# Mutations in a minibinder against YdaF

The target was the putative ribosomal N-acetyltransferase YdaF from Micrococcales.

Target sequence: METVALITERLVLRAPTSADVEAIEAACQDPEIPRWTTVPSPYTRADAEDFVRLVEGWWADGKETVWGIFADGRLIGMIGLHDIEDHHTGGHAEIGFWVVASARGKGYILEAARAVIDWGFAELGLVRITWRAVAGNVPSARTARALGFRYEGLQRQALTSPRGRDDGWFAGLLPSDDRTPVDWPVL

Starting binder sequence: MEEYEIIIKLGDREFVFPVDREVKPKNNRDLLYWLFDNGYISLELLEELLENISKIFVFIRKR

The predicted pose of the binder on its target:
């Protein structure tokens, strides 16, 4: 599919391009990003160049949608729908995101994720979006709860990364959900 | 030649604006004023969308 820009109250979500390579490289030097995600560490300019090149193909193939999160023209994070399943009864995807340290705690990721979720349900016909994280990633879990995701359990040794294998927390969101946050046992 | 379209959804209502270039707003409020300034929406619709700005869903795509 062609790329899509999502416009919010404070943010522009758009596919990163070669003009963003320097900003992506700089943002991914934050050690908290590879701690909780699959982003390479150490992160190099070549990694950023490869990422931008791959993003166009991922959009075109409909396998992943990837947006840079821009506040006042400045890249503050990345968000996407991954492992997109296209099915005649409705599709599925997994939401993933990261935000630079200087932009955390400002509600930016909630604002960005709401736009991505709304787009995924309305325009991709998704019948479910999955959130997952390494067990203990409380900031990400609080974000998912605030978005209205329903906690579904802990899966032992379910997640892999360059650092090894971890237990995973899993949650789901459906188009029919009212998105009122509910308590999670693990928070 | 309208290469792009701007889509605004408010509940069950959908507004679609074909445009001949990629519009690069800073945010959804900036986009609403741009649409008004360029004659795509009336003052009455601008005021309604601004009043409901937390409830609108806005995206831009290639046609």
């Amino acid at each position: 599919m062609e790329t899509v820009a999502l416009i919010t109250e404070r943010l522009v979500l758009r596919a990163p391009t070669s003009a963003d390579v320097e900003a992506i490289e700089a943002a991914c030097q934050d050690p908290e990003i590879p701690r909780w995600t699959t982003v390479p560490s150490p992160y190099t300019r070549a990694d950023a160049e490869d990422f931008v090149r791959l993003v166009e193909g991922w959009w075109a193939d409909g396998k992943e949608t990837v947006w840079g999160i821009f506040a006042d023209g400045r890249l503050i994070g990345m968000i996407g729908l991954h492992d997109i399943e296209d099915h005649h009864t409705g599709g599925h995807a997994e939401i993933g995101f990261w935000v630079v340290a200087s932009a955390r705690g400002k509600g930016y990721i909630l604002e960005a994720a709401r736009a991505v979720i709304d787009w995924g349900f309305a325009e991709l016909g998704l019948v479910r979006i999955t959130w997952r994280a390494v067990a203990g990633n409380v900031p990400s879990a609080r974000t998912a709860r605030a978005l209205g995701f329903r906690y579904e359990g802990l899966q032992r040794q379910a997640l892999t990364s360059p650092r090894g294998r971890d237990d995973g927390w899993f949650a789901g969101l459906l188009p029919s959900d009212d998105r009122t946050p509910v308590d999670w046992p693990v928070l | 030649m309208e290469e792009y379209e701007i889509i605004i959804k408010l509940g069950d209502r959908e507004f679609v604006f074909p445009v001949d270039r990629e519009v690069k707003p800073k945010n959804n409020r900036d986009l609403l004023y741009w649409l008004f300034d360029n004659g795509y929406i009336s003052l009455e619709l601008l005021e309604e969308l601004l009043e409901n700005i937390s409830k609108i869903f806005v995206f831009i795509r290639k046609r």

All structures and binding outcomes described here were predicted by computation, and none was measured.

1. Once Pro18 to Gly was introduced into the binder, the predicted interaction persisted essentially unaltered. Neither residue made steady contact with the target from this spot on the second strand. The starting design remained the parent, the best design so far and the basis for the next trial.

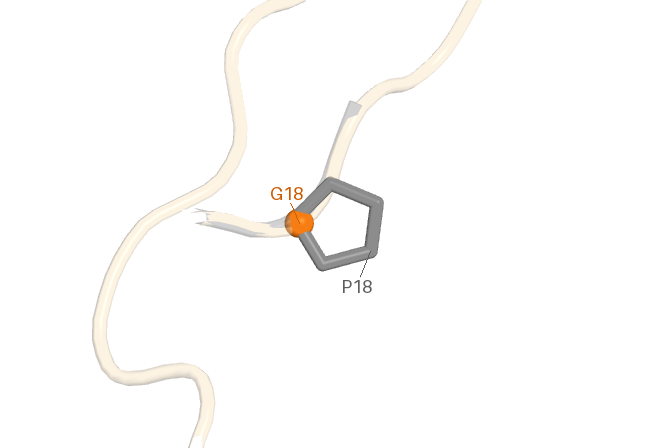
Pro18 to Gly, with the old residue in gray and the new in orange; target residues, blue in close-ups, are too distant to appear here. Dashes in these pictures mark polar contacts in a single prediction; only those that persist from model to model count as bonds in the text.

2. Predicted affinity after Arg21 to Glu, Lys26 to Ala, Asn28 to Ala and Val58 to Ile stood above that of the parent, and all four were carried forward. Loop position 21 stayed clear of the target, and 26 only grazed it. In the first helix, Ala28 kept the backbone hydrogen bond to target Thr8 but gave up the asparagine's packing on Ile7 and Thr8. On the third strand, Ile58 preserved both backbone pairing and packing with target Ile7, while binder Ile53 gained contact with target Glu9. No single mutation could be credited.

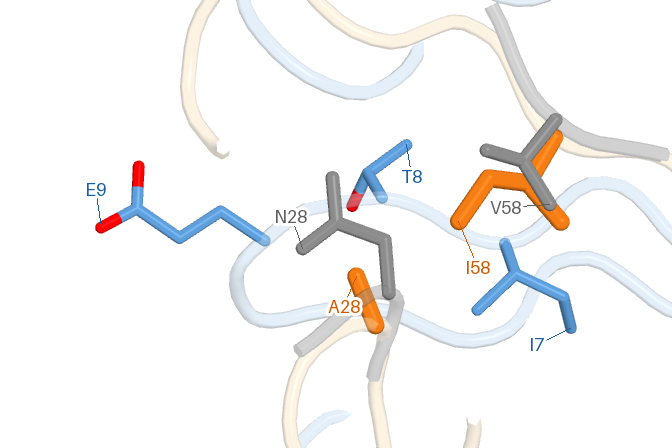
Asn28 to Ala and Val58 to Ile beside target Ile7, Thr8 and Glu9.

3. When the binder underwent Ile60 to Glu and Arg61 to Asn, its complex was predicted to form far less readily. Glu60 kept the third strand's backbone bond to target Ala5 but no longer packed against Ile7. Asn61 lost the salt bridge to target Glu123 and merely brushed Val4. A hydrophobic contact and a charge pair disappeared together, so their costs could not be separated.

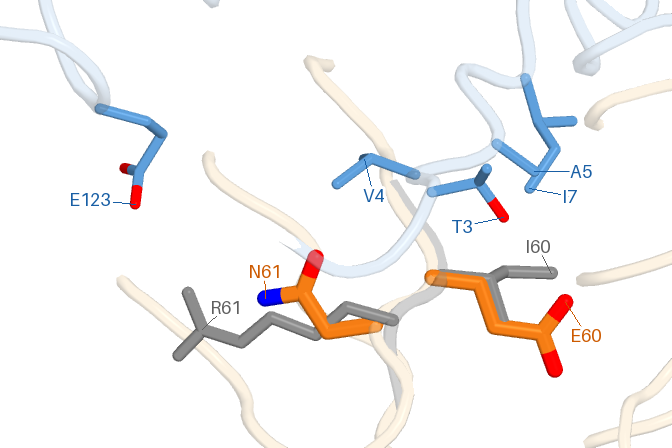
Ile60 to Glu and Arg61 to Asn with target Val4, Ala5, Ile7 and Glu123.

4. In silico, Asn27 to Tyr with Ala28 to Ser lowered affinity for the target. In the loop before the first helix, Tyr27 lay against target Arg10 as the asparagine had. Ser28 retained the backbone pairing with target Thr8 and added a hydrogen bond to that residue's backbone. These contacts did not explain the decline.

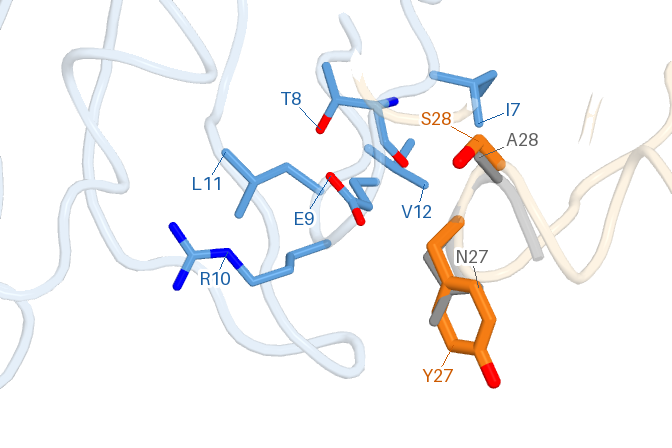
Asn27 to Tyr and Ala28 to Ser along target residues Ile7 through Val12.

5. Asn27 to Tyr alone, it seemed, left predicted affinity lower. The ring reached beyond target Arg10 to Leu11 and Val12, and the tyrosine hydrogen-bonded to the backbone of target Asp72 and Gly73. Binder Pro25 and Ala28 also gained packing. However, binder Lys9 lost its salt bridge to target Glu123, Ile58 its packing on target Ile7, and Ile60 its backbone bond to target Ala5, while binder Glu14 approached the like-charged Glu123. Accommodating the ring may have disturbed the rest of the interface, although no such losses appeared in trial 4.

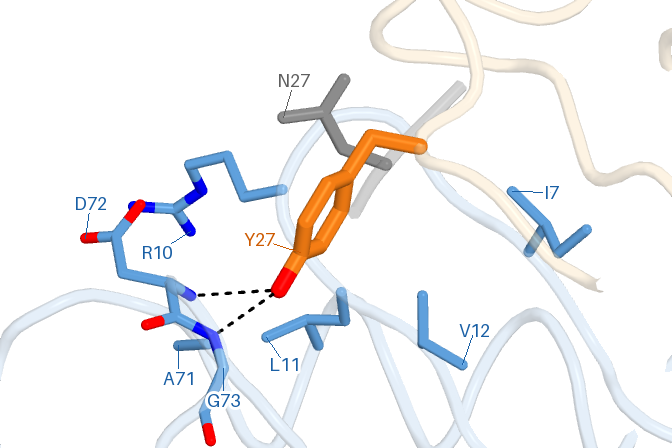
Asn27 to Tyr among target Arg10, Leu11, Val12, Asp72 and Gly73.

6. Our calculations indicated that Phe59 to Arg with Ile60 to Val disfavored complex formation. On the third strand, Phe59 had rested against target Val4, Trp119 and Glu123. Arginine traded that packing for a salt bridge to Glu123, and binder Lys9 lost its own bridge to the same carboxylate. Val60 kept the isoleucine's contacts, and binder Arg61 gained packing on target Val4. Exchanging one charge pair for another probably could not repay the lost aromatic surface.

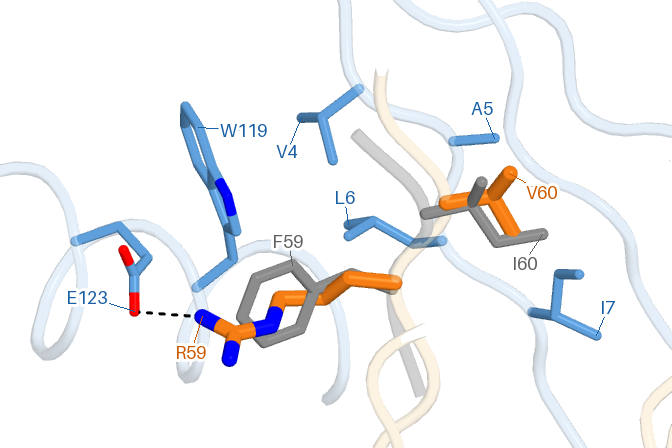
Phe59 to Arg and Ile60 to Val facing target Val4, Ala5, Ile7, Trp119 and Glu123.

7. Once Ile53 to Thr, Phe57 to Val, Ile58 to Thr and Phe59 to Ser were introduced, the modelled interaction weakened. Thr53, in the second helix, replaced packing on target Glu9 with a hydrogen bond, and Thr58 held both contacts with target Ile7. Val57 lost the phenylalanine's packing on target Asp118 and Trp119, while Ser59 only skimmed target Val4, Ala5 and Leu6. Withdrawing both rings from the tryptophan was the likeliest cause.

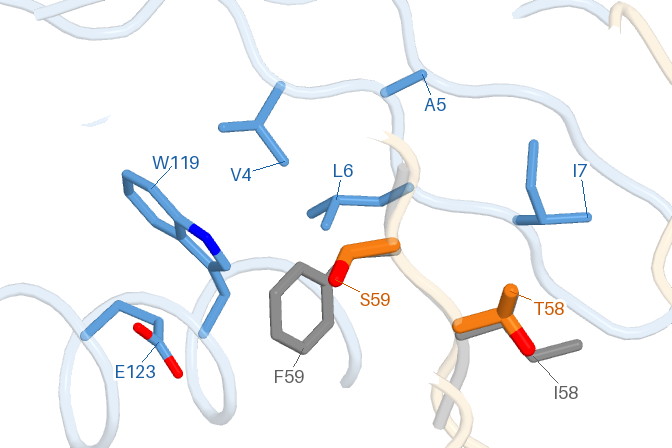
Phe59 to Ser and Ile58 to Thr with target Val4, Leu6, Ile7 and Trp119.

8. Computed affinity after Lys9 to Ile, Ala26 to Ile, Ile53 to Ser and Ile60 to Glu stood about level with that of the parent, which was retained. Ile9 lost the salt bridge to target Glu123, Ser53 scarcely reached target Glu9, and Glu60 kept its backbone bond but stopped packing on target Ile7. Ile26 remained peripheral. The contacts did not explain why these losses were tolerated, but the result cautioned against blaming Glu60 alone for trial 3.

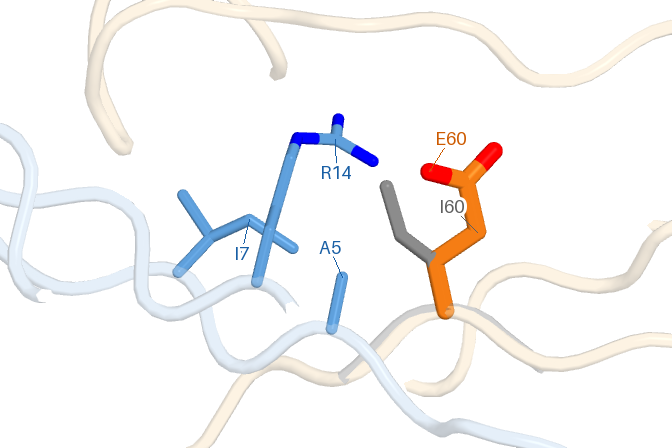
Ile60 to Glu near target Ala5, Ile7 and Arg14.

9. When the binder underwent Asp20 to Asn and Ile53 to Val, its complex was expected to form more readily, and this variant became the parent. Loop position 20 had no steady target contact in either form. Val53 still packed against target Glu9, and binder Arg29, in the first helix, now lay against that glutamate and formed a salt bridge. The smaller valine may have made room, though removing a negative charge at 20 could also have helped.

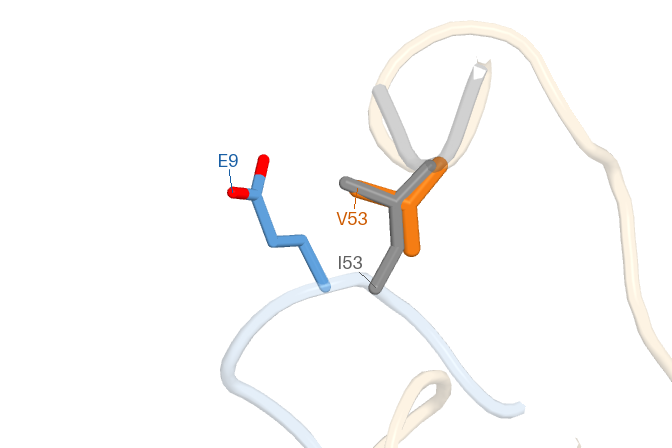
Ile53 to Val next to target Glu9.

10. In silico, the combination of Ala26 to Ile, Val53 to Tyr, Ile60 to Val and Lys62 to Asn lowered affinity sharply. Tyr53 packed against target Glu9 and bonded to its backbone, but binder Arg29 lost both its contacts with that residue. Val60 kept its backbone bond while losing packing on target Ile7. Ile26 made only glancing contacts, and Asn62 lay against target Glu2 as the lysine had. The bulky tyrosine may have displaced Arg29, but it was not tested alone.

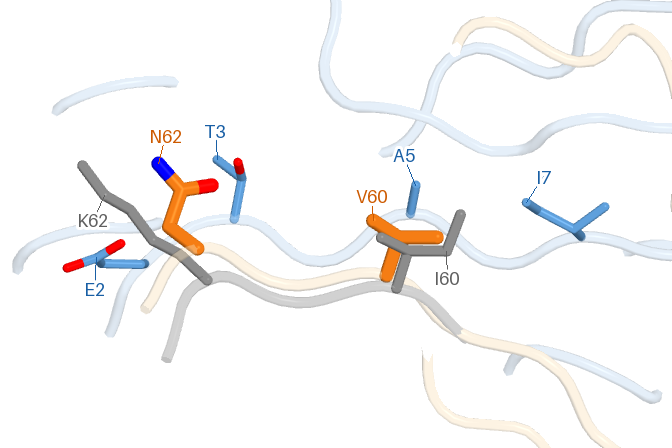
Ile60 to Val and Lys62 to Asn with target Glu2, Thr3, Ala5 and Ile7.

11. Tyr4 to Phe appeared to leave predicted affinity where it was, and was not kept. This first-strand position had no lasting contact with the target, with or without its hydroxyl.

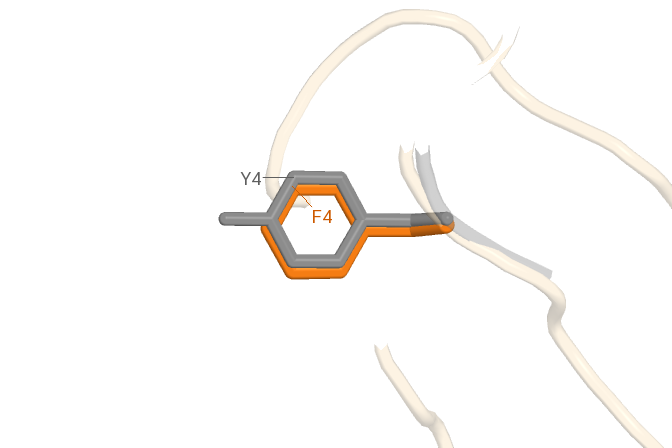
Tyr4 to Phe, with no target residue close enough to draw.

12. Our calculations indicated that Leu10 to Phe was roughly neutral toward complex formation, so the parent stood. Neither side chain engaged the target from this site, also on the first strand.

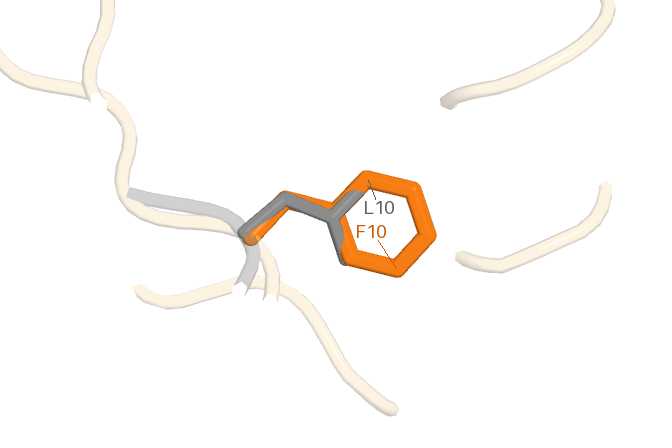
Leu10 to Phe, with no target residue in range.

13. Once Lys9 to Gln was introduced, the predicted interaction weakened. The lysine had reached from the first strand to form a salt bridge with target Glu123, which the neutral glutamine hardly touched. New packing of binder Phe57 on target Ala115 did not compensate. The charge pair seemed useful in this parent, although its loss had been tolerated alongside the other mutations of trial 8.

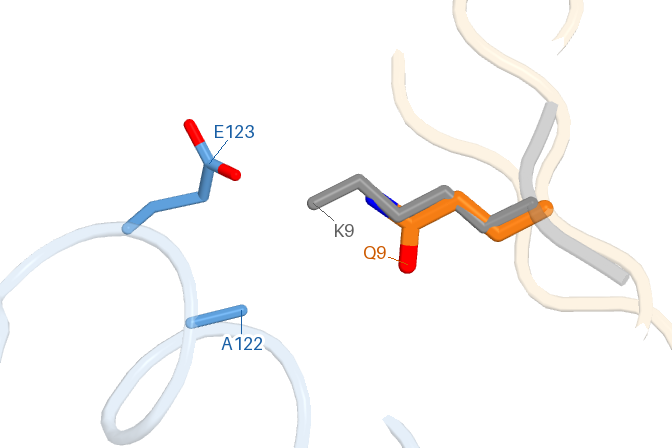
Lys9 to Gln opposite target Ala122 and Glu123.

14. Predicted affinity after Ala28 to Arg, Phe57 to Leu, Ile58 to Val and Phe59 to Lys stood far below that of the parent. The original residues had paired with the backbone of target Ile7 and Thr8 and packed around target Trp119. The variant could not be placed reliably, so its contacts were unknown. A charge replacing Phe59 was a plausible suspect, given trial 6.

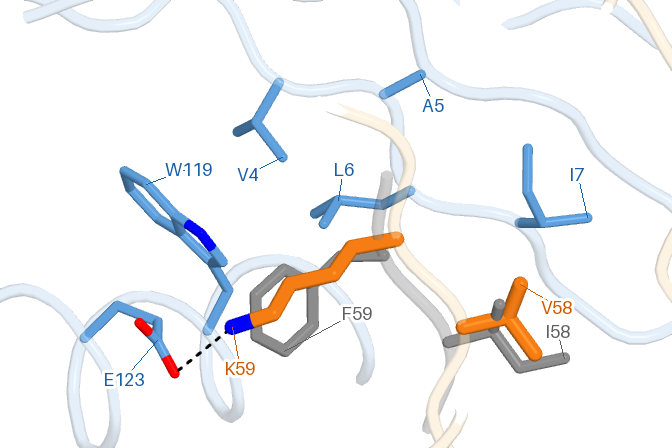
Phe59 to Lys and Ile58 to Val with target Val4, Ile7, Trp119 and Glu123.

15. When the binder underwent Asn27 to Ile, Arg29 to Glu, Phe59 to Lys and Ile60 to Trp, its complex was predicted to form much less readily. Again no trustworthy binding geometry emerged. The mutations altered the residue lying on target Arg10, reversed the charge facing target Glu9, removed the ring on target Trp119 and added bulk beside target Ile7. Any of these could have contributed.

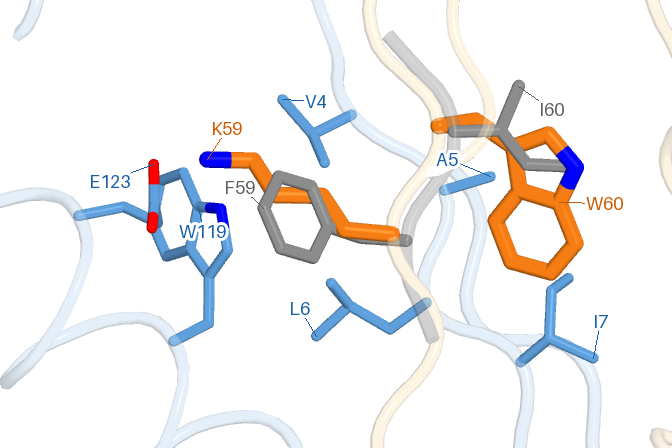
Phe59 to Lys and Ile60 to Trp, laid onto the parent's pose, with target Val4, Ala5, Ile7, Trp119 and Glu123.

16. In silico, Phe57 to Leu raised affinity for the target, and it was carried forward. Leucine packed against target Asp118 and Trp119 as the ring had, and binder Ala28 gained packing on target Thr8. Leucine perhaps fitted this helical surface more comfortably while keeping the reach that valine lacked in trial 7. The accompanying mutations in trial 14 had concealed any such benefit.

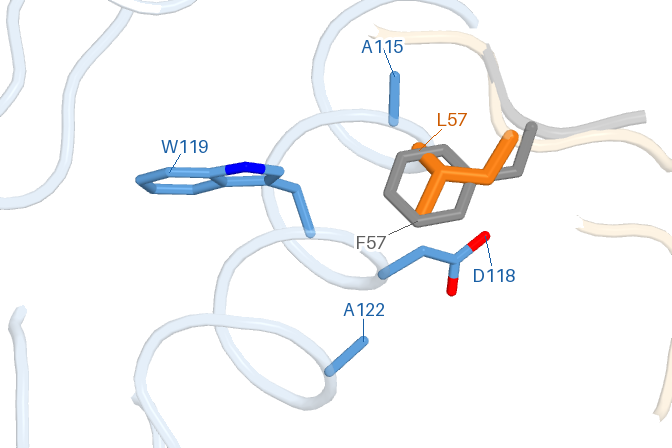
Phe57 to Leu against target Ala115, Asp118, Trp119 and Ala122.

17. Ile60 to Phe, it seemed, left predicted affinity far lower. The backbone bond to target Ala5 and the packing on Ile7 both survived, and the ring added packing on Ala5, so the contacts did not account for the drop. A compact, beta-branched residue may simply have suited this paired strand better.

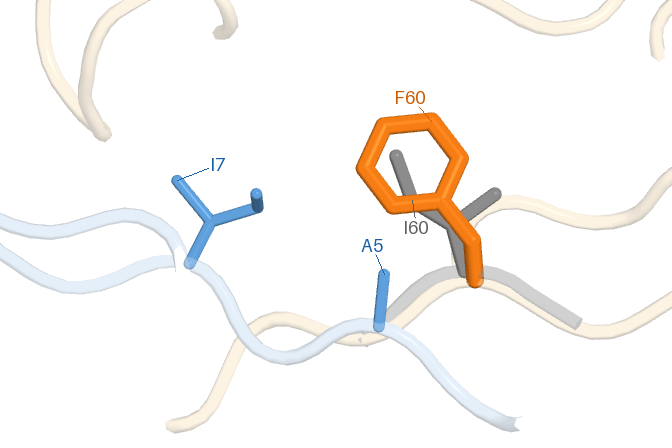
Ile60 to Phe beside target Ala5 and Ile7.

18. Our calculations indicated that Met1 to Ser, Lys24 to His, Ala26 to Ser and Tyr40 to Phe were together about neutral toward complex formation, and they were not adopted. All lay in loops. Ser26 grazed target Arg10, Leu11 and Val12 as alanine had, and the other positions made no steady target contact before or after.

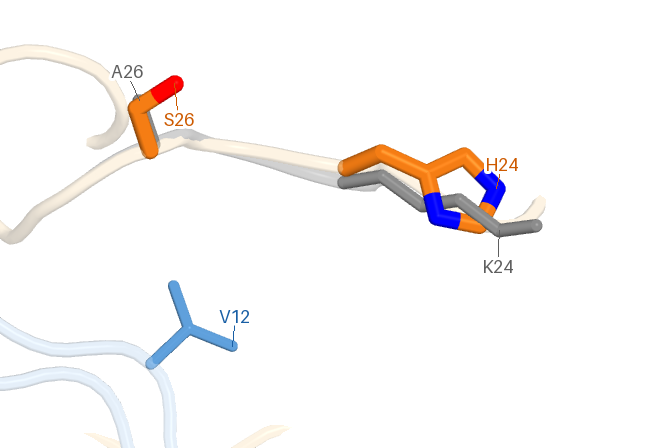
Ala26 to Ser and Lys24 to His near target Val12.

The best design came from trial 16 and also carried the mutations of trials 2 and 9. It was predicted to bind far better than the starting design, with a confidently modelled interface.

Final binder sequence: MEEYEIIIKLGDREFVFPVNEEVKPANARDLLYWLFDNGYISLELLEELLENVSKILIFIRKR

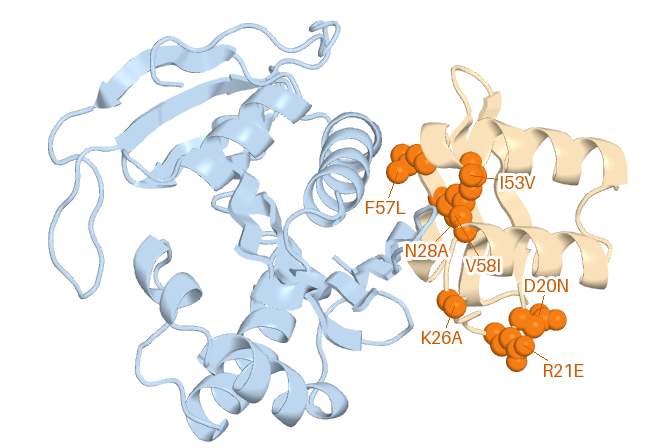
The final complex, with the target in pale blue, the binder in pale orange and side chains that differ from the start as orange spheres.

The predictions favored a binder whose third strand paired with the target's first, through backbone bonds from Ile58 to target Ile7 and from Ile60 to target Ala5. Beta-branched hydrophobic side chains suited both positions, joining binder Pro25 against target Ile7. On the strand's other face, leucine at 57 and phenylalanine at 59 covered the surface around target Trp119, while positive charges at 9 and 61 paired with target Glu123. At the other end of the interface, the favored arrangement had Asn27 against target Arg10, a small Ala28 bonded to target Thr8 and a compact Val53 on target Glu9. Binder Arg29 could also pair with Glu9, but that bridge was absent from the final model.

The predictions argued most directly against tyrosine at binder position 27, phenylalanine at 60 and glutamine at 9. Charged or small polar residues at 59, asparagine at 61 and tyrosine at 53 also looked best avoided, although they were tried only in combinations. Extra contacts from a larger side chain were no guarantee of better predicted binding.